# Shaping a minibinder against a MEKHLA domain

The target is a MEKHLA domain protein from Neocallimastigaceae, and the starting design is a helical minibinder of 71 residues. All structures here are computed rather than measured, as is every verdict on whether a swap helps, hurts or leaves binding alone.

Target sequence: MENNSKKWYLEPNMVNHLNIILSSYKKYVGEDLFIRMTTEEQEKLKKCTNPTELAEFYYNCSIALVSHDGTPSKGDDPIFNYGNKYALTKFGYNIDEWCKLPSKYSAEQKEQEERDILLKETEEKGFAKEYNMRRISKTGDIFYAKECIVWNLVNSEGQLVGQAATF

Starting binder: GVEEALEQAEGFKTEEEMVALIEKAKAGMDLDALYLLLQRLLRKFDGNEDIKEYLKEVLDIVQEERERERQ

This is the structural model for those sequences.
Amino acid sequence: MENNSKKWYLEPNMVNHLNIILSSYKKYVGEDLFIRMTTEEQEKLKKCTNPTELAEFYYNCSIALVSHDGTPSKGDDPIFNYGNKYALTKFGYNIDEWCKLPSKYSAEQKEQEERDILLKETEEKGFAKEYNMRRISKTGDIFYAKECIVWNLVNSEGQLVGQAATF
Amino acid sequence: GVEEALEQAEGFKTEEEMVALIEKAKAGMDLDALYLLLQRLLRKFDGNEDIKEYLKEVLDIVQEERERERQ
Repeated sequence: MENNSKKWYLEPNMVNHLNIILSSYKKYVGEDLFIRMTTEEQEKLKKCTNPTELAEFYYNCSIALVSHDGTPSKGDDPIFNYGNKYALTKFGYNIDEWCKLPSKYSAEQKEQEERDILLKETEEKGFAKEYNMRRISKTGDIFYAKECIVWNLVNSEGQLVGQAATF
Repeated sequence: GVEEALEQAEGFKTEEEMVALIEKAKAGMDLDALYLLLQRLLRKFDGNEDIKEYLKEVLDIVQEERERERQ
């Protein structure tokens, strides 16, 4: 079995991106993302003492976490730039494929208007909730993500750099 | 359409008001428009538990019907 020591999600730029994801969630939603996790996970998180342990924890946790690099106002097709293990498994991509995937292709064409409305509301209000988010995997399997939250990502300079979702 | 129904829902406080709107919408909208309306109403009425639970029930039914038509 090949030893894969590459953990893309632990590279410094990805650790920084995770910090943007987490700080933006708290800024817009008003609570910490980890509240959505089980009690056991929340206790395990308390034992993380550095950014690397935190990044490993969020990569492996029970909630899906994804992000892309755009916003509706820019008019471009945003491309995914983060997905934790749960999300990548659910969508059926490896990270190299994921980071080349325009985010609109996570939904069938007929859901794109609904998706656009959600993302636009998110950009305007900072975050939005979606009870039932219909998505499609790489292999064409349909799944529904329930009780989703989408939020804007702002860097330390206050610039809008993308949007993230959890489910 | 959807925007008109959203405007009519402004200020609703009771499930009964919402039921009346949704029954009218069922008669006048296709399933895709109704699904979009329900999603937007759910976001708008997130703080009203009675309206929210009603809307979730209707949304699940509409979702199942949409999937049957897409088969």

The binder lays helices 3 and 4 across a target surface made of a helix and neighboring strands. Every target residue named below is numbered above 100, so lower numbers always belong to the binder.

On helix 3, Y35 and L36 rest against the target helix around E114, while Q39 and R43 reach the strand carrying K129 and E130. L42, K56 and L59 gather around the target's Y131. Farther along helix 4, Q63 and E67 meet Y144, and R66, E67 and R70 face a charged patch made of K110, E111, E114 and R134.

Each candidate is built from the current lead, the best design so far, and compared with it.

## The two contact helices

The first candidate combines D60L and Q63N on helix 4. D60 forms a salt bridge with the target's K146, while Q63 hydrogen-bonds to N132 and lies against Y144. Binding is predicted to stay about the same, and the starting design remains the lead. Both new side chains only graze the target, but Q39 and D46 gain hydrogen bonds to Y131, which may offset the losses.

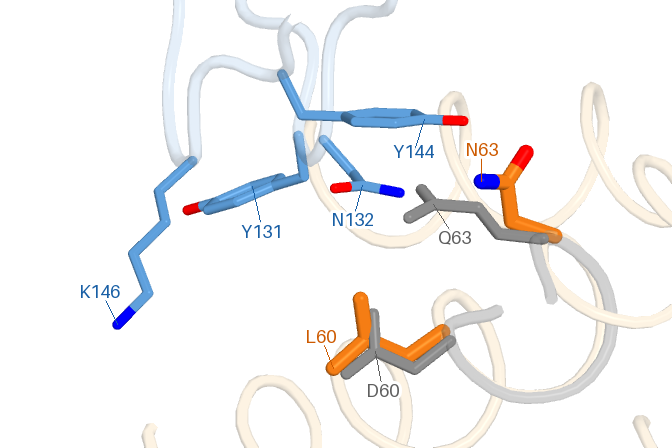
D60L and Q63N near the target's Y131, N132, Y144 and K146, with old side chains gray, new ones orange and target residues blue. Here and below, any dashes link polar atoms that lie close in one sampled model; the description keeps to bonds found in a majority of the models.

R40Y replaces a helix 3 arginine that only brushes the target's I117. The calculation strongly favors this swap, and it enters the lead. Y40 makes no steady contact with the target, so direct interactions do not explain the gain. Elsewhere, Y35 picks up a hydrogen bond to E130, Q39 trades its bond to E130 for one to the backbone of Y131, and D60 settles against Y131, while some helix 4 contacts lapse. A small adjustment in how the helices sit may be responsible.

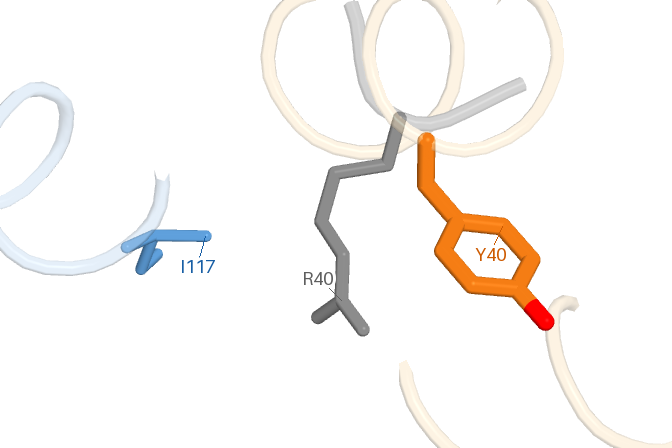
R40Y beside the target's I117.

## Helix 4 opposite R134 and Y144

E67I puts a branched hydrocarbon in place of a glutamate that pairs with the target's R134 and hydrogen-bonds to Y144. It is predicted to weaken binding. I67 lies against Y144 but can make neither polar interaction, and the nonpolar contact appears to be inadequate compensation.

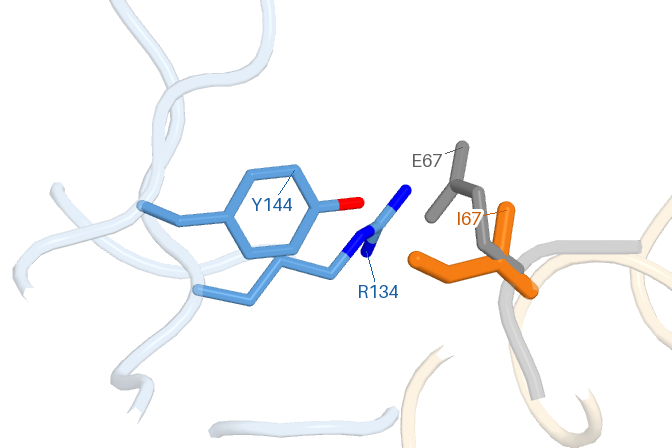
E67I with the target's R134 and Y144.

One helical turn away, Q63G removes a side chain that hydrogen-bonds to the backbone of the target's N132 and fits against N132 and Y144. The calculation disfavors it. Glycine hardly reaches either residue, and D60 also loses a hydrogen bond to N132. Since the earlier candidate with N63 gave up similar contacts without a net cost, glycine's tendency to destabilize helices may be part of the reason.

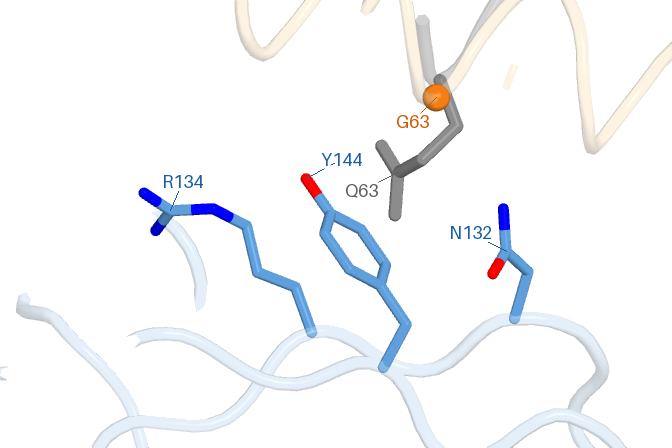
Q63G with the target's N132, R134 and Y144.

The next candidate pairs L36F with E67D. L36 touches E114 and I117 on the target helix, and E67 holds R134 and Y144. This design is predicted to bind much more weakly. F36 keeps the same neighbors and D67 keeps both polar interactions, so the contacts do not account for the drop. The bulkier ring or the shorter acid could strain the fit, but their effects cannot be separated.

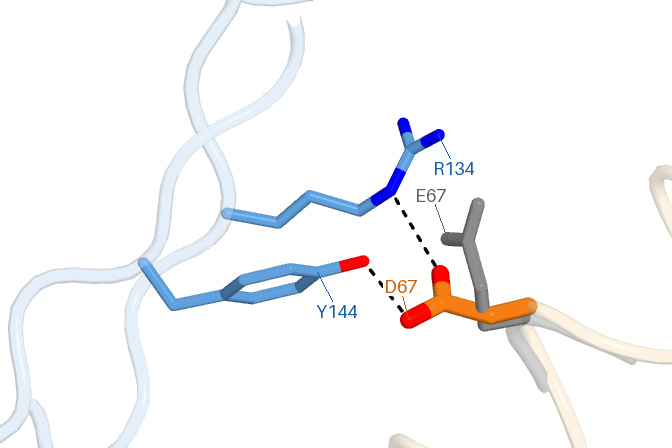
E67D with the target's R134 and Y144.

## Helix 3 along the target strand

Q39V alters a glutamine that lies against the target's E130 and hydrogen-bonds to the backbone of Y131. A large loss of binding is predicted. V39 makes only glancing contact with E130, and L36 slips away from I117. Exposed backbone on a strand offers hydrogen bonds to a polar side chain of sufficient reach, and valine has neither the polarity nor the length.

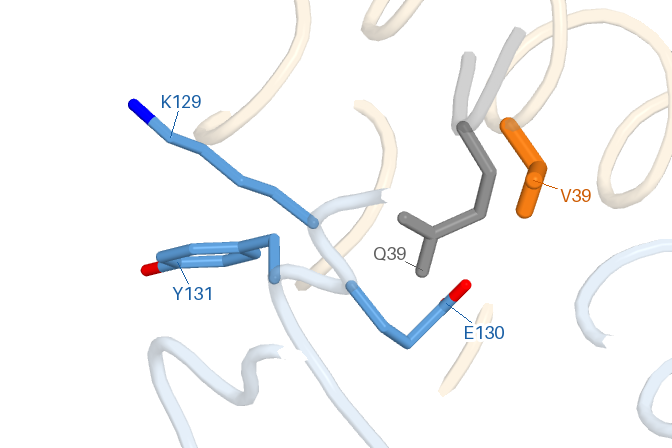
Q39V with the target's K129, E130 and Y131.

R43T and L59I are tried together. In the current lead, R43 hydrogen-bonds to the backbone of the target's K129 and forms a salt bridge with E130, while L59 rests on Y131. The pair is predicted to strengthen binding, and both swaps are carried forward. I59 keeps the contact with Y131, whereas T43 has no steady partner in this model and L36 loses touch with I117. No new contact explains the gain. A compact residue at 43 or a better-shaped one at 59 could contribute, but neither can be credited alone.

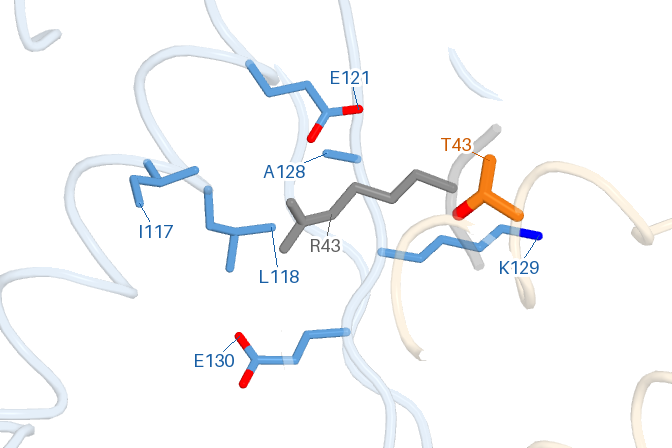
R43T with the target's I117, L118, E121, A128, K129 and E130.

Y40R restores the original arginine in place of a tyrosine that still has no steady target contact. The candidate is predicted to bind more tightly and becomes the current lead. R40 now forms a salt bridge with the target's E121. T43 gains a hydrogen bond to the backbone of K129, and D46 moves against that lysine, although D60 and R70 give up links to Y131 and E108.

The calculation has thus preferred tyrosine at position 40 in one setting and arginine in another. In the starting design, E121 was paired with R43, so shortening residue 43 plausibly leaves R40 room to take that role. An earlier choice can be worth revisiting once its neighbors change.

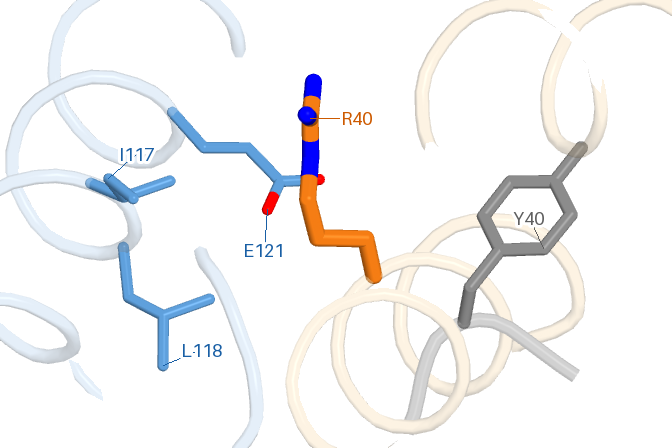
Y40R with the target's I117, L118 and E121.

## The charged patch and the face of helix 3

R70Q removes a positive charge near the end of helix 4. R70 forms a salt bridge with the target's E111 and lies against R134, but it is also close to the like charges of K110 and R134. The swap is strongly disfavored by the calculation. Q70 touches K110 and keeps only a neutral hydrogen bond to E111, while Y35 and Q39 lose contacts with E130. The salt bridge seems to be worth more than relief from the nearby repulsion.

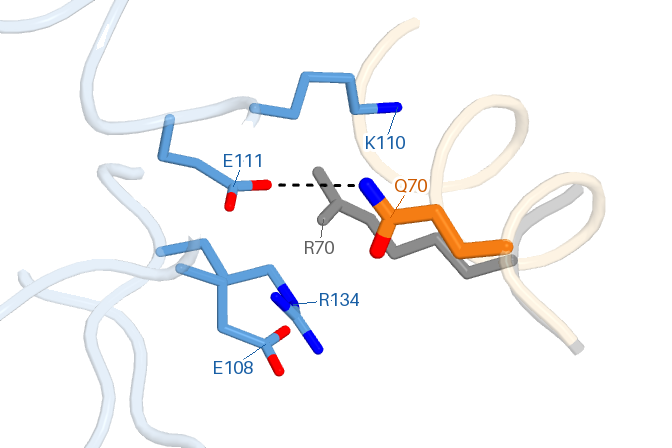
R70Q with the target's E108, K110, E111 and R134.

The following candidate carries T43R and Q63E. T43 now nestles against the target's A128 and bonds to the backbone of K129, while Q63 engages the backbone of N132 and touches Y144. Predicted binding falls sharply. R43 keeps the backbone bond, reaches L118 and pairs with E121. E63 hydrogen-bonds to Y144 but loses N132 and brings a negative charge near E111. That repulsion is a possible cause, though this candidate alone cannot assign the blame.

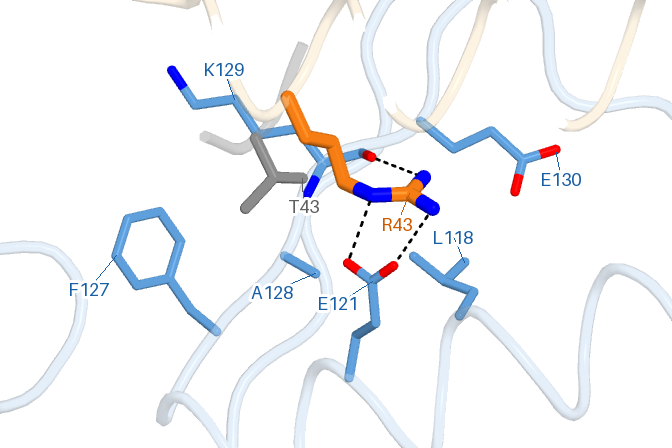
T43R with the target's L118, E121, F127, A128, K129 and E130.

T43V exchanges the threonine's hydroxyl for a methyl group, at the spot where it meets the target's A128 and the backbone of K129. The result is predicted to bind far more weakly. V43 retains only a faint contact with K129, and both the R40–E121 and D46–K129 salt bridges disappear. Because valine and threonine are nearly the same shape, the hydroxyl probably matters here, perhaps by holding this end of helix 3 where its neighbors can reach their partners.

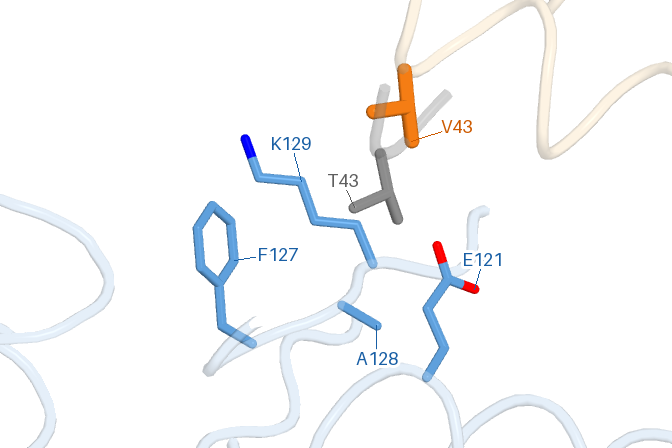
T43V with the target's E121, F127, A128 and K129.

D32M and D60T replace an aspartate on each helix. D32 pairs with the target's K110 while sitting near the like charge of E114. D60 touches Y131, hydrogen-bonds to N132 and pairs with K146. Together the swaps are predicted to weaken binding greatly. M32 lies against E113 and E114, and L36 gains contact with I117 and L118, but T60 scarcely reaches the target. Losing the lysine pairings may outweigh the extra packing, although the share of each swap is unknown, and the early candidate with L60 lost the K146 bridge at no net cost.

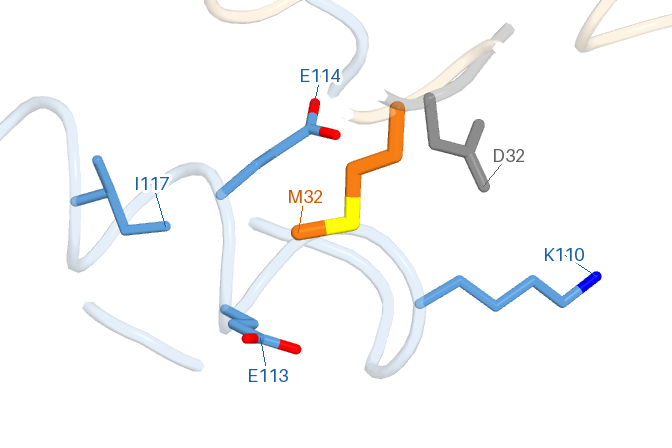
D32M with the target's K110, E113, E114 and I117.

Q39L places leucine where glutamine contacts the target's E130 and the backbone of Y131. The calculation disfavors it heavily and cannot settle on a reliable bound arrangement, so no new contacts can be read from it. Leucine is closer to glutamine in size than valine is, and the poor showing of both suggests that this position needs the amide's hydrogen bonding.

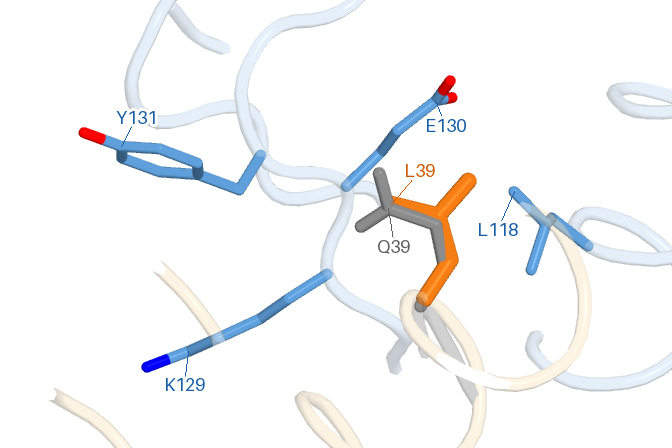
Q39L laid onto the earlier design's pose, with the target's L118, K129, E130 and Y131.

T43Y introduces an aromatic ring where threonine sits against the target's A128 and bonds to the K129 backbone. Much weaker binding is predicted, and the binder adopts a different pose. Y43 now hydrogen-bonds to Q112 and to the backbone of K104 and A107, with Y105 and Q109 also alongside. The rigid ring probably fits poorly at the original site, and these contacts belong to another arrangement, so they add nothing to the existing interface.

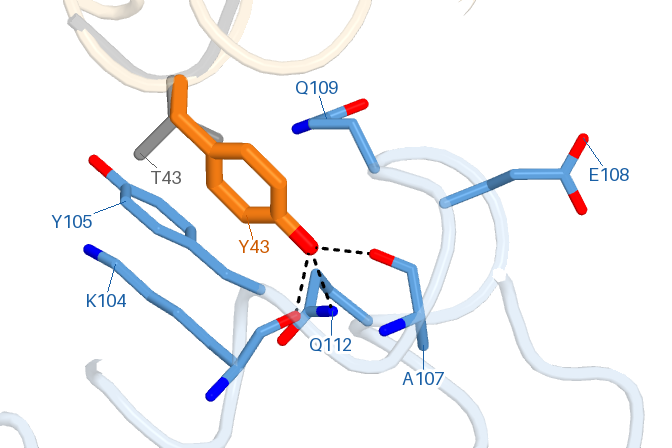
T43Y with the old binder laid onto the new pose, showing the target's K104, Y105, A107, E108, Q109 and Q112.

## Around Y144 and the target helix

Q63E is now tried alone, turning the amide that contacts the target's N132 and Y144 into an acid. It is predicted to weaken binding substantially. As before, E63 bonds to Y144, loses N132 and sits near E111. Glutamate cannot donate a hydrogen bond as glutamine does, and its charge is probably unwelcome beside another acid. This swap is enough to cause a large drop, so the cost or benefit of T43R in the earlier pair remains unknown.

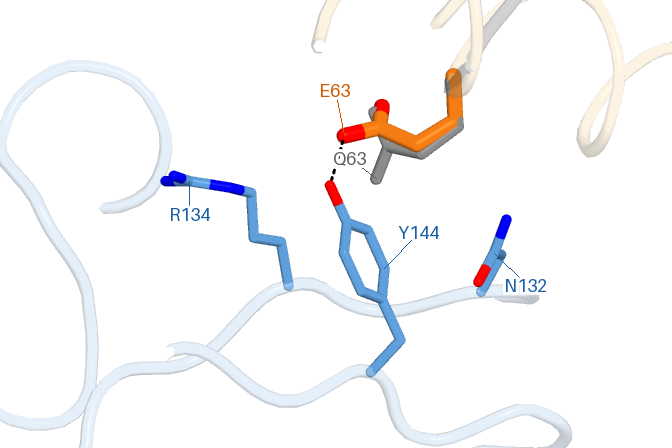
Q63E with the target's N132, R134 and Y144.

E67Y substitutes a large, polar aromatic residue for the glutamate that holds the target's R134 and Y144. The calculation comes out strongly against it. Y67 lies against K110 and R134 and hydrogen-bonds to E111, but both original polar links are gone. Across the interface, R40 loses E121 and T43 loses its backbone bond, suggesting that the ring shifts the binder as well as removing a useful charge.

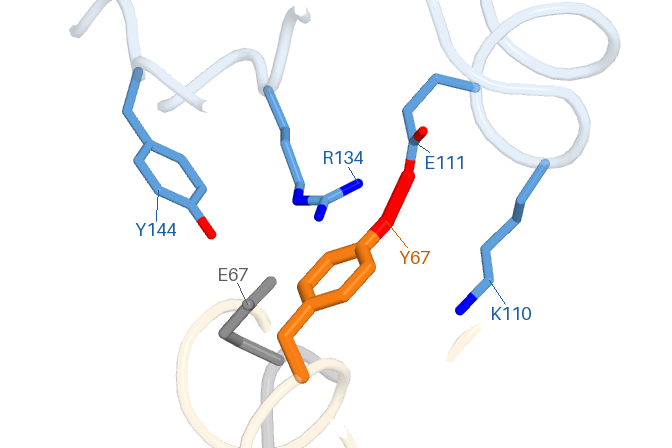
E67Y with the target's K110, E111, R134 and Y144.

Another candidate joins Y35I to K52D. Y35 rests on the target's E114 and hydrogen-bonds to E130, while K52 sits near the like charge of K129. The combination is predicted to bind considerably more weakly. D52 does turn that repulsion into a salt bridge, and L36 and L42 gain packing, but I35 hardly meets E114 and D32 loses K110. Losing the tyrosine's reach is a plausible cause, though neither swap is tested alone.

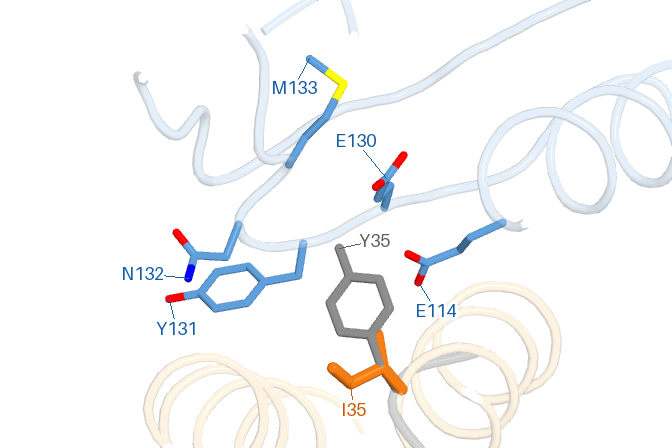
Y35I with the target's E114, E130, Y131, N132 and M133.

R66K and R70Q change two arginines that form salt bridges with the target's E114 and E111, respectively, both near K110. This pair is also strongly disfavored by the calculation. K66 keeps the bridge to E114, while Q70 hydrogen-bonds to K110 and leaves E111. R70Q already carries a large predicted penalty by itself, so the result shows only that R66K does not rescue it.

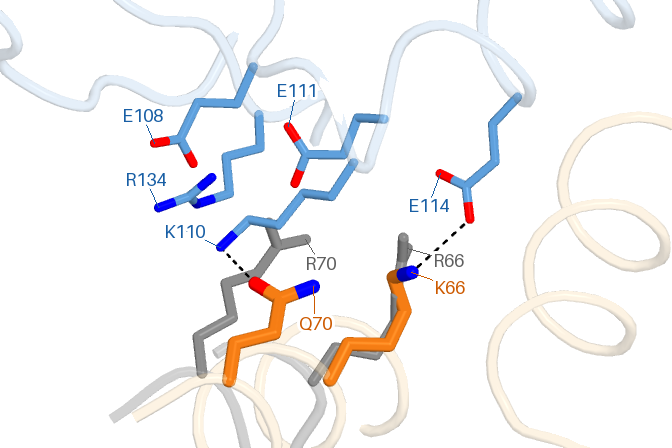
R66K and R70Q with the target's E108, K110, E111, E114 and R134.

E67L offers leucine in place of the glutamate's salt bridge to the target's R134 and hydrogen bond to Y144. Binding is predicted to be far weaker. L67 touches both residues but bonds to neither, and Q63 loses its contact with Y144. As with isoleucine and tyrosine, covering this surface appears to be a poor substitute for matching its charge.

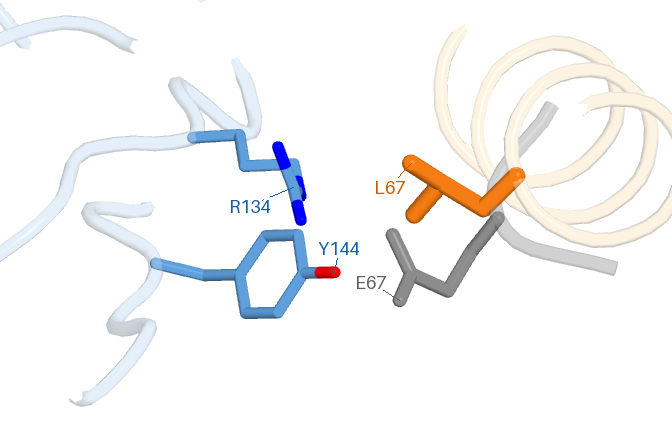
E67L with the target's R134 and Y144.

## What this target wants from a binder

The best design overall is the lead obtained after Y40R. It differs from the start only by R43T and L59I, because position 40 has returned to arginine. It is predicted to bind much more tightly than the starting design, with a confidently modelled interface.

Final binder: GVEEALEQAEGFKTEEEMVALIEKAKAGMDLDALYLLLQRLLTKFDGNEDIKEYLKEVIDIVQEERERERQ

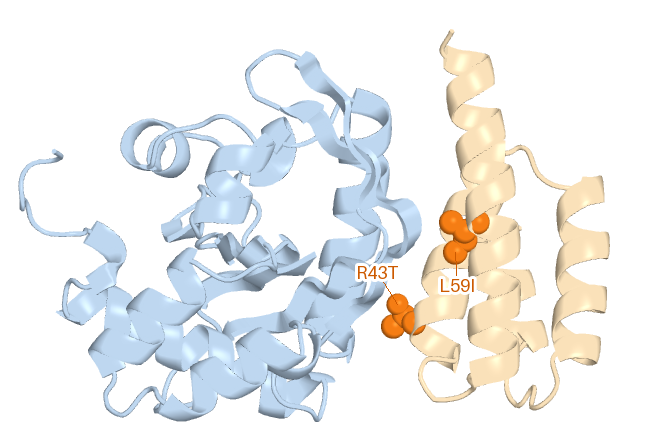
The final complex, with the target pale blue, the binder pale orange and side chains that differ from the start as orange spheres.

The predictions favor polar side chains that can hydrogen-bond to the target's strand backbone: glutamine at binder position 39 for Y131, threonine at 43 for K129, and glutamine at 63 for N132. Between them, L42, K56, I59 and D60 surround the target's Y131 ring, with nonpolar residues at 42 and 59.

Charges are favored where they meet a specific partner. The clearest cases are glutamate at 67 for R134 and Y144, arginine at 70 for E111 and, with threonine at 43, arginine at 40 for E121. The model also pairs the binder's D32, D46, K56, D60 and R66 with the target's K110, K129, E147, K146 and E114, respectively, and places Y35 against E114 with a hydrogen bond to E130. These are reasonable to keep, although none is tested in isolation.

The predictions argue against hydrophobic replacements at 39, 43 and 67, a bulky ring at 43 or 67, glycine or glutamate at 63, and glutamine at 70. On this largely polar surface, they favor preserving well-placed hydrogen bonds and salt bridges over trading them for extra packing.